User: The target is a DUF86 domain-containing protein from Archaeoglobales: MRESIKLYQHSERLKSEIMIGVRLVKALESLRDEEFDGGSKIVSEFFSALNVEVGIAYNSTKDERFREVYEIFSDVDPVEIDSTMEKLRRAMIIIANCALDAYEDLQRAGLFK

The starting binder is a 77-residue minibinder: MDEEDEKLIEKALEIIAKLQKAHPKDQREYLDEIIRLIAKLSPDGATDFFFELQVAHPGLPHQVYREILRAVQEREQ

Here is the predicted structure of the unmutated complex.
């Protein structure tokens, strides 16, 4: 019960944060020259902060899927737009599975209808 | 992502809208059609569909999300 609540809370938060990442990378893609370079540094800080949250989720739940996401985001270079989008897509699939597993556990425990 | 994927995604999103309005007993038929469309998508197209679904239709039943996610993951295989 308590572990499923933690898994659900971390997974739902990370889903939202990944969607923010997608919006930031798309915004970065529209920039050029010096604006792109500056934007990429800001987006890089976002991914650093996101991966801190992934690490917290792993330490809180001990779910190895968060370790997998941590590794995916550990080598993000936002300048590589297509590669970064691929990493966001892969991470979203992993996190969505975590969220659905947690939801189903909580549903079986009677917390959701 | 190619033109075929874009057409398939557009069609799948239209069927999602129908699924949301359908009586629960009719939802199975719509879901099966969505899964058939996902099977025709490239792996990248299937993942893009899943992203779009999360944005456009956040209120779908979780069982529907589970089956769609499973179908999307099968494209990676």
């Amino acid at each position: 019960m308590r572990e499923s609540i933690k898994l659900y809370q971390h997974s739902e938060r990370l889903k939202s944060e990944i969607m923010i990442g997608v919006r930031l990378v798309k915004a970065l893609e529209s920039l050029r020259d010096e604006e792109f370079d500056g934007g990429s540094k800001i987006v890089s800080e976002f991914f650093s902060a996101l991966n801190v949250e992934v690490g917290i989720a792993y330490n809180s739940t001990k779910d190895e899927r968060f370790r997998e996401v941590y590794e995916i985001f550990s080598d993000v270079d936002p300048v590589e737009i297509d590669s970064t989008m691929e990493k966001l897509r892969r991470a979203m699939i992993i996190i969505a599975n975590c969220a659905l597993d947690a939801y189903e556990d909580l549903q079986r425990a009677g917390l959701f209808k | 992502m190619d033109e075929e994927d874009e057409k398939l995604i557009e069609k799948a999103l239209e069927i999602i809208a129908k699924l949301q309005k359908a009586h629960p007993k009719d939802q199975r038929e719509y879901l099966d059609e969505i899964i058939r469309l996902i099977a025709k998508l490239s792996p990248d197209g299937a993942t893009d569909f899943f992203f779009e679904l999360q944005v456009a239709h956040p209120g779908l039943p979780h069982q529907v999300y589970r089956e769609i996610l499973r179908a999307v993951q099968e494209r990676e295989q």

Where do they meet?

Model: Binder helices 3 and 4 lie against a helical face of the target. On helix 3, Phe50 and Phe51 cover a hydrophobic patch around target Met92, while Thr47 and Asp48 meet target Arg89. On helix 4, His62, Arg66, Leu69 and Gln73 follow the target from Ile93 to Glu104. All structures and binding outcomes here are computed, not measured.

User: What verdict would you give Asp44→Asn/Tyr65→Asn?

Model: Neutral; predicted binding is flat. Asn44 removes a negative charge near target Glu86, with no evident benefit. Position 65 only grazes target Leu100, before and after. The starting binder remains the working design.

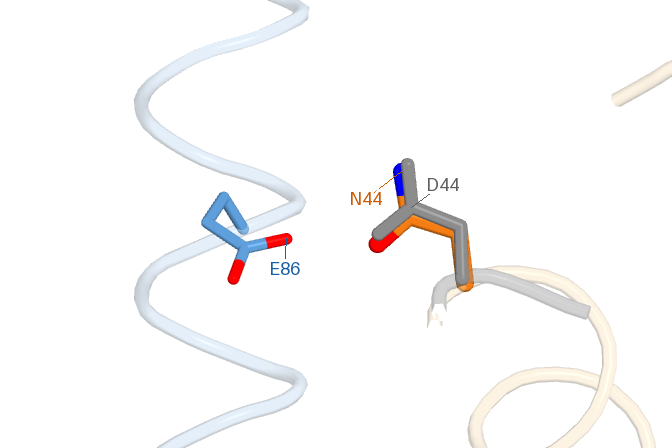
Asp44→Asn beside target Glu86, with the old side chain gray, the new one orange and target residues blue. In every panel, a dashed line is a polar contact in that particular model; the text follows the consensus of the predictions, so the two can differ.

User: Does Arg66→Ile/Val72→Ser weaken binding?

Model: Yes, sharply, in the prediction. Arg66 hydrogen-bonds to target Asn97, rests on Leu100 and forms salt bridges with Asp101 and Glu104. Isoleucine cannot supply those polar interactions, and serine replaces a valine that brushes target Ile93. No reliable complex emerges, and either edit could be responsible.

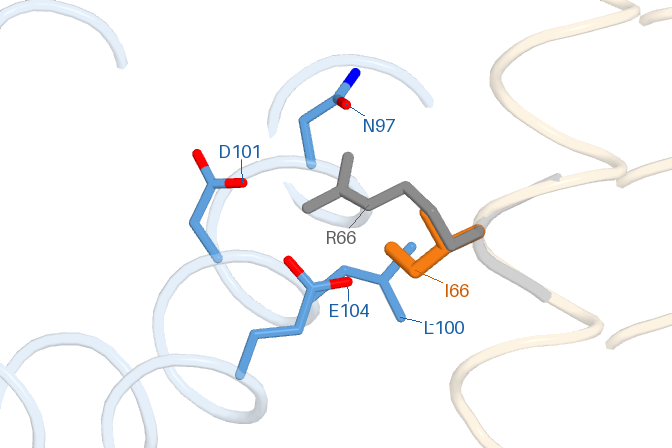
Arg66→Ile, overlaid on the working design's pose, with target Asn97, Leu100, Asp101 and Glu104.

User: I only have budget for variants that improve binding. Does Arg66→His qualify?

Model: It doesn't; predicted binding falls steeply, with no dependable placement on the target. Histidine is shorter and mostly uncharged, so it probably cannot bridge target Asn97 and the acidic residues beyond it.

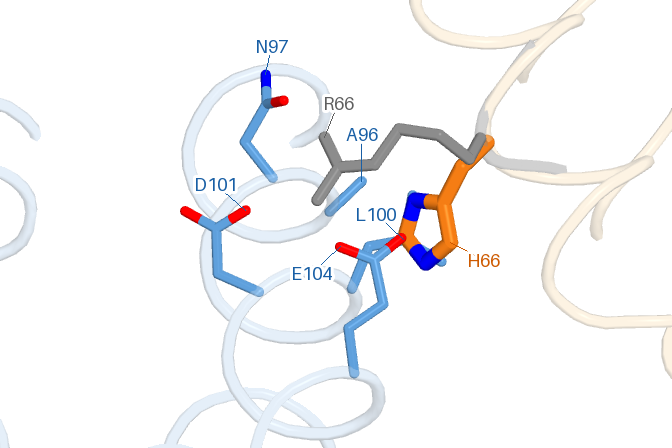
Arg66→His, overlaid on the working design's pose, with target Asn97, Leu100, Asp101 and Glu104.

User: Summarise the binding consequence of Arg66→Glu.

Model: Greatly reduced predicted binding, and the pose is again uncertain. A negative charge replaces the arginine that pairs with target Asp101 and Glu104, probably turning attraction into repulsion.

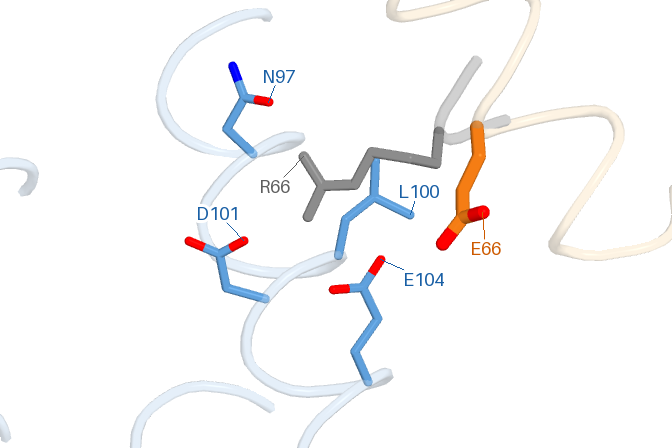
Arg66→Glu with target Asn97, Leu100, Asp101 and Glu104.

User: What is your verdict on Lys7→Arg/Tyr65→Gln?

Model: Favourable; predicted binding goes up. Position 7, on helix 1, has no consistent target contact with either side chain. Gln65 grazes target Leu100, as tyrosine does, and also Lys15. These faint contacts don't explain the gain or show which edit matters. Both enter the working design.

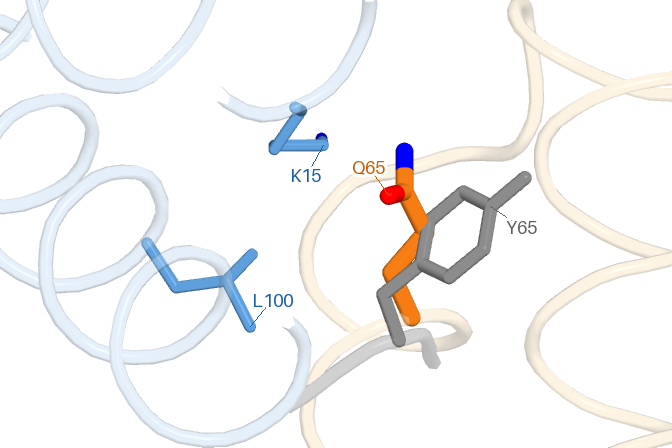
Tyr65→Gln with target Lys15 and Leu100.

User: Does Phe51→Ser/Arg66→Lys weaken binding?

Model: Yes, it is predicted to weaken it greatly. Phe51 sits against target Met19, Val22, Arg89 and Met92, whereas little Ser51 only skims Arg89. Lys66 keeps a salt bridge to target Glu104 but loses Asn97, Leu100 and Asp101. Both helices give up contacts, so the cost of each edit is unclear.

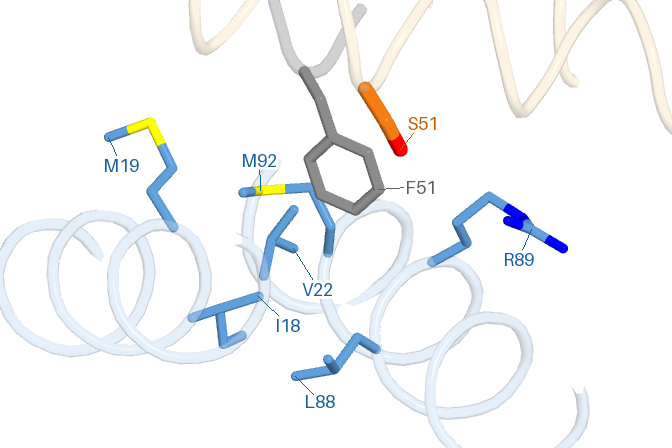
Phe51→Ser with target Met19, Val22, Arg89 and Met92.

User: Does Leu69→Ala earn a place in my budget?

Model: It doesn't; predicted binding goes down. Leu69 nestles among target Ile93, Ala96, Asn97 and Leu100, while alanine just reaches the last two. Helix 3 contacts also shift, with Phe50 leaving target Met92 and Gln54 meeting it. The likely cost is lost hydrophobic filling in mid-interface.

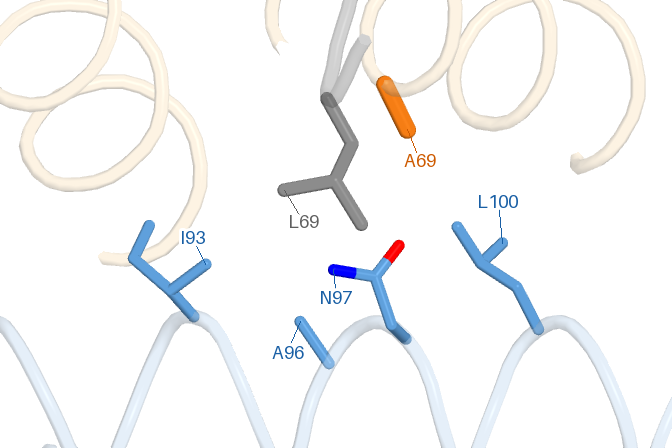
Leu69→Ala with target Ile93, Ala96, Asn97 and Leu100.

User: Sum up Glu74→Ala for binding.

Model: Essentially unaltered predicted binding. Although it is on helix 4, neither glutamate nor alanine here engages the target consistently. The working design keeps Glu74.

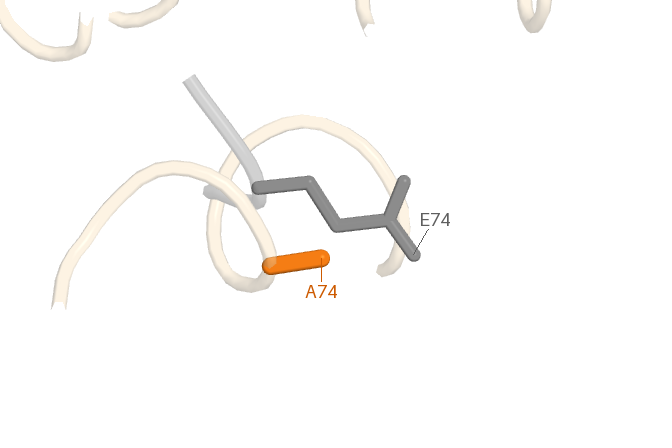
Glu74→Ala, with no target residue near enough to draw.

User: How would you judge Val72→Ser alone?

Model: Strongly unfavourable; predicted binding drops a long way. Serine loses valine's light touch on target Ile93, and neighbouring Gln73 loses its hydrogen bond to target Asn97. The drop is large for so small a contact, suggesting that valine helps seat this end of helix 4.

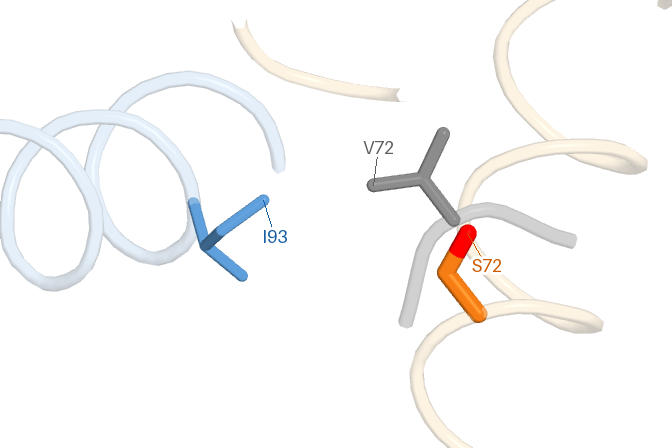
Val72→Ser beside target Ile93.

User: Does Gln54→Phe/Leu69→Gln weaken binding?

Model: Yes, by a wide predicted margin. Phe54 leans on target Lys15 but cannot keep glutamine's hydrogen bond to it. Gln69 retains target Asn97 and Leu100 but loses Ile93 and Ala96, and Gln73's bond to Asn97 disappears. A polar group may suit this greasy spot poorly, though either edit could contribute.

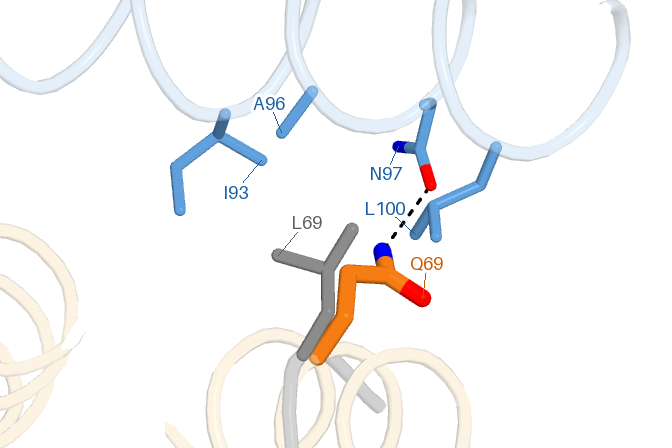
Leu69→Gln with target Ile93, Ala96, Asn97 and Leu100.

User: Is Gln65→Tyr/Arg66→Trp worth my budget?

Model: No; predicted binding is far weaker, with no trustworthy pose. Tyr65 restores the starting residue at the interface's edge. Tryptophan offers bulk but no charge for target Asp101 and Glu104, making it the likelier cause given the other results at 66.

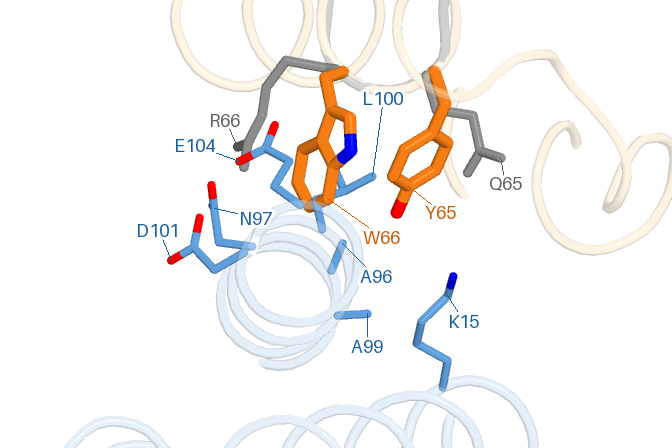
Gln65→Tyr/Arg66→Trp, overlaid on the working design's pose, with target Lys15, Asn97, Leu100, Asp101 and Glu104.

User: Summarise the consequence of Arg66→Gln/Leu69→Met.

Model: Much reduced predicted binding. Glutamine can hydrogen-bond but cannot form arginine's salt bridges, while methionine keeps position 69 hydrophobic. The complex is too uncertain to read contacts from, and losing Arg66 could suffice, so methionine's effect remains unknown.

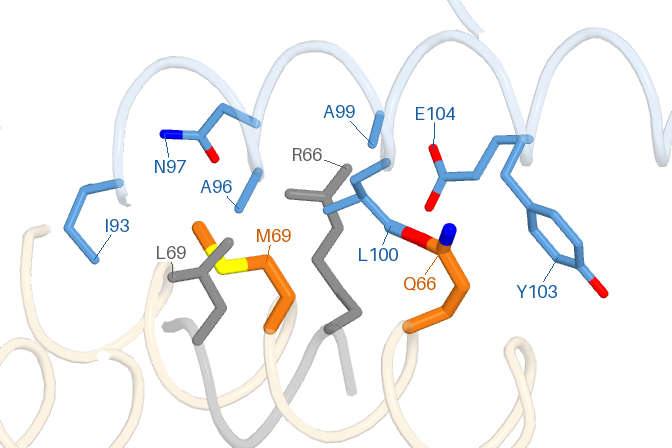
Arg66→Gln/Leu69→Met with target Ile93, Ala96, Asn97, Leu100 and Glu104.

User: What verdict does Asp44→Trp/Gln65→Ile get?

Model: Unfavourable; predicted binding goes down. Trp44 removes the like-charge pairing with target Glu86 and lies across Met85, Glu86 and Arg89. Ile65 presses more closely on target Leu100. Both add contact, so the contacts don't explain the loss.

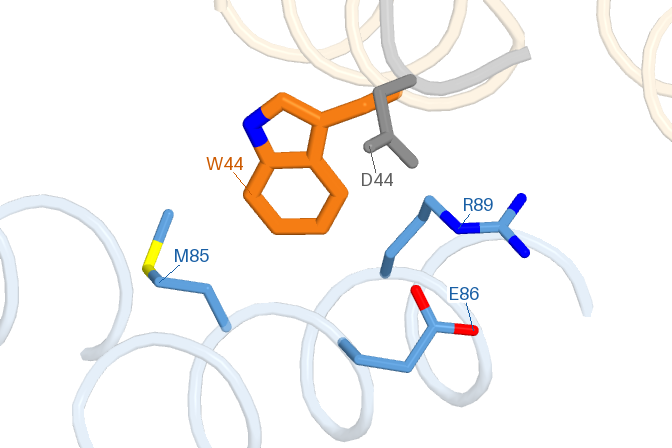
Asp44→Trp with target Met85, Glu86 and Arg89.

User: Does Phe50→Ser/Gln65→Glu weaken binding?

Model: Yes, the predicted loss is large, and no convincing pose remains. Serine removes the ring covering target Met92 and Ala96, while Glu65 adds charge near target Lys15 and Leu100. Uncovering the hydrophobic patch is a plausible cause, but is not tested alone.

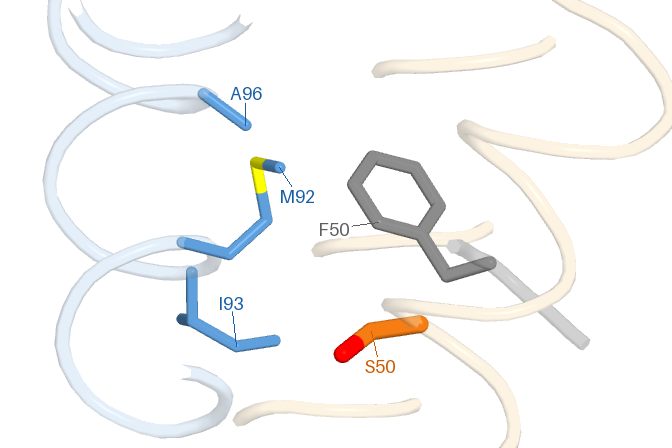
Phe50→Ser with target Met92, Ile93 and Ala96.

User: Does Phe50→Leu/His62→Tyr qualify for the budget?

Model: It doesn't; predicted binding declines. Leu50 keeps target Met92 and trades Ala96 for Arg89 and Ile93. Tyr62 keeps target Tyr103 and trades Leu100 for Glu104. Despite new contacts elsewhere, Asp48 loses its salt bridge to Arg89 and Leu69 leaves Leu100. The binder may be seated less well, through either edit.

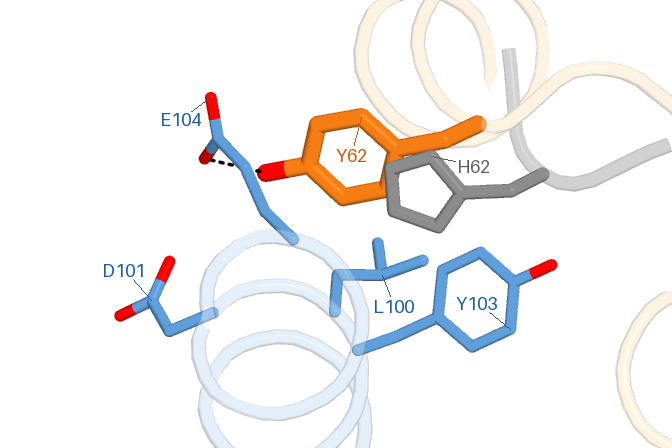
His62→Tyr with target Leu100, Tyr103 and Glu104.

User: What does Asp48→Gln/Gln54→His amount to?

Model: Little change in predicted binding. Gln48 holds target Arg89 by a hydrogen bond in place of a salt bridge. His54 exchanges the hydrogen bond to target Lys15 for contact with Met19 and Met92. These may be even trades or may offset each other. Neither is carried forward.

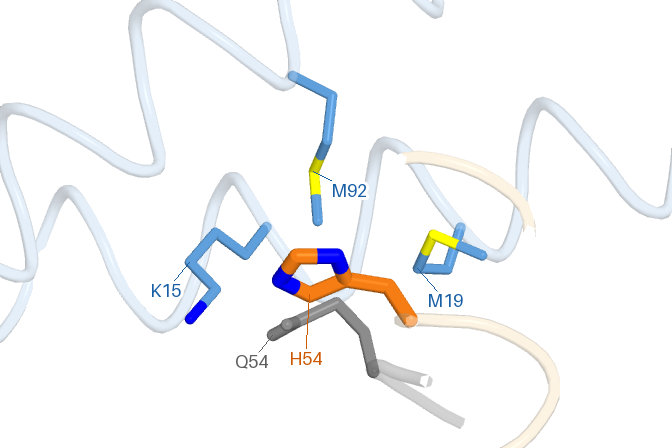
Gln54→His with target Lys15, Met19 and Met92.

User: And your verdict on Phe51→Trp?

Model: Unfavourable; predicted binding is lower. Tryptophan retains target Val22, Arg89 and Met92 and exchanges Met19 for Ile18. Gln65 gains contact with target Leu100, but Phe50 comes away from Met92. The larger ring probably crowds the patch it shares with its neighbour.

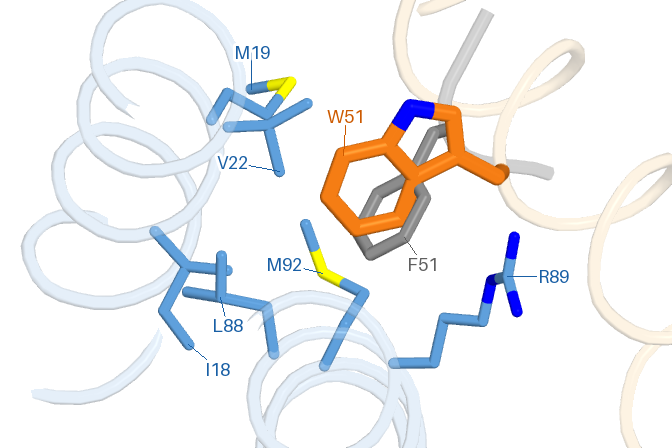
Phe51→Trp with target Ile18, Met19, Val22, Arg89 and Met92.

User: Does Phe50→Leu/Phe51→Ile weaken binding?

Model: No, it is predicted to strengthen it. Ile51 keeps target Val22 and Met92, giving up Met19 and Arg89, while Leu50 lightly meets Met92, Ile93 and Ala96. Gln54 now reaches target Met19, and Thr47 reaches Ile93 as Leu69 leaves it. Smaller hydrophobic side chains may let helix 3 settle better, though neither edit is isolated. Both join the working design.

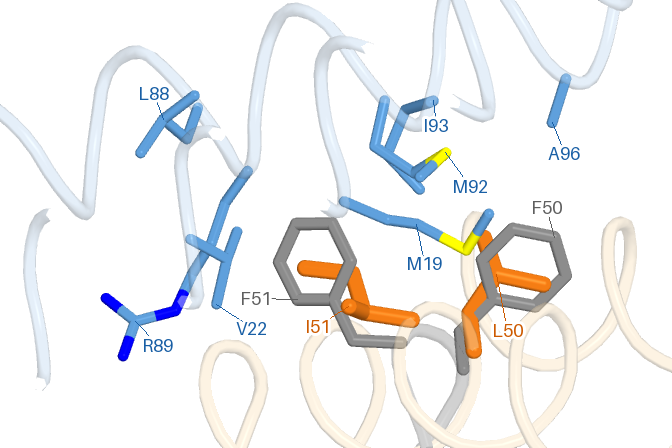
Phe50→Leu/Phe51→Ile with target Met19, Val22, Arg89, Met92, Ile93 and Ala96.

User: On the same budget, does Thr47→Ala qualify?

Model: It qualifies; predicted binding goes up. Alanine keeps threonine's contact with target Arg89 and loses Ile93. Leu50 now sits firmly against Met92 and Ile93, and Ile51 reaches Arg89. Trimming position 47 seems to let these neighbours close in. The edit is kept.

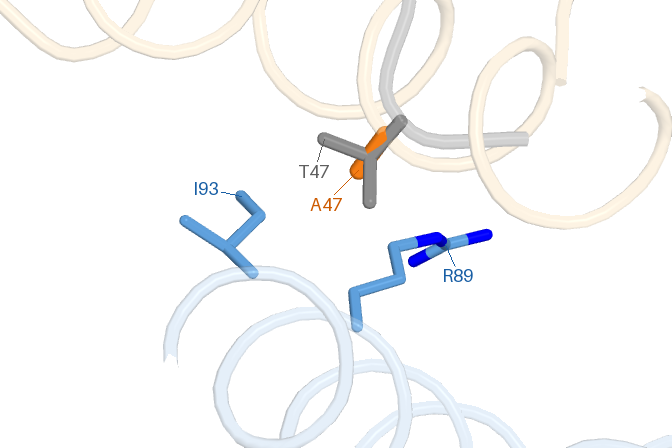
Thr47→Ala with target Arg89 and Ile93.

User: Which design is best overall?

Model: The one carrying Lys7→Arg/Thr47→Ala/Phe50→Leu/Phe51→Ile/Tyr65→Gln, which is predicted to bind far better than the start, with a confidently modelled interface.

Its sequence is: MDEEDERLIEKALEIIAKLQKAHPKDQREYLDEIIRLIAKLSPDGAADFLIELQVAHPGLPHQVQREILRAVQEREQ

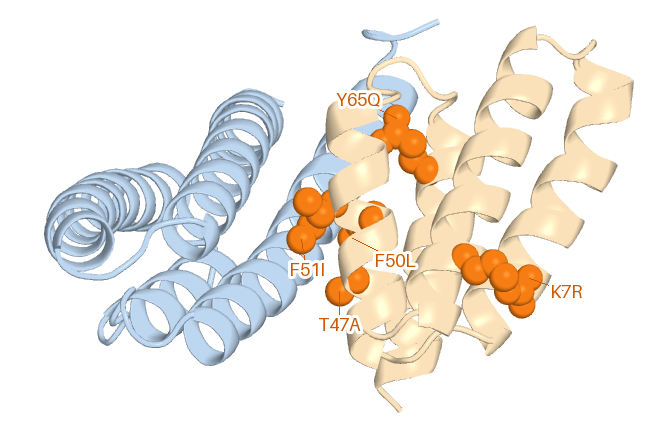
The final complex, with the target pale blue, the binder pale orange and side chains that differ from the start as orange spheres.

User: So what does this target want from a binder?

Model: On helix 4, the predictions favour Arg66, whose length and charge suit target Asn97, Asp101 and Glu104. Every variant replacing it fares far worse. They also favour hydrophobic Leu69 against target Ala96 and Leu100, and Val72 against Ile93. His62 beside target Tyr103 and Glu104, and Gln73 bonded to Asn97, flank these, though neither is tested alone.

On helix 3, they favour small Ala47 and medium-sized hydrophobic Leu50 and Ile51 over the target patch of Val22, Met92 and Ile93. Polar partners surround it: binder Asp44 and Asp48 pair with target Arg89, Glu52 with Lys26, and Gln54 with Lys15.

The predictions argue against tryptophan at 51, alanine at 69 and serine at 72. Less certainly, since the edits come paired, they disfavour polar residues at 50, 51 and 69 and added hydrophobic bulk at 44 and 65. Close fit appears to matter more here than side-chain size.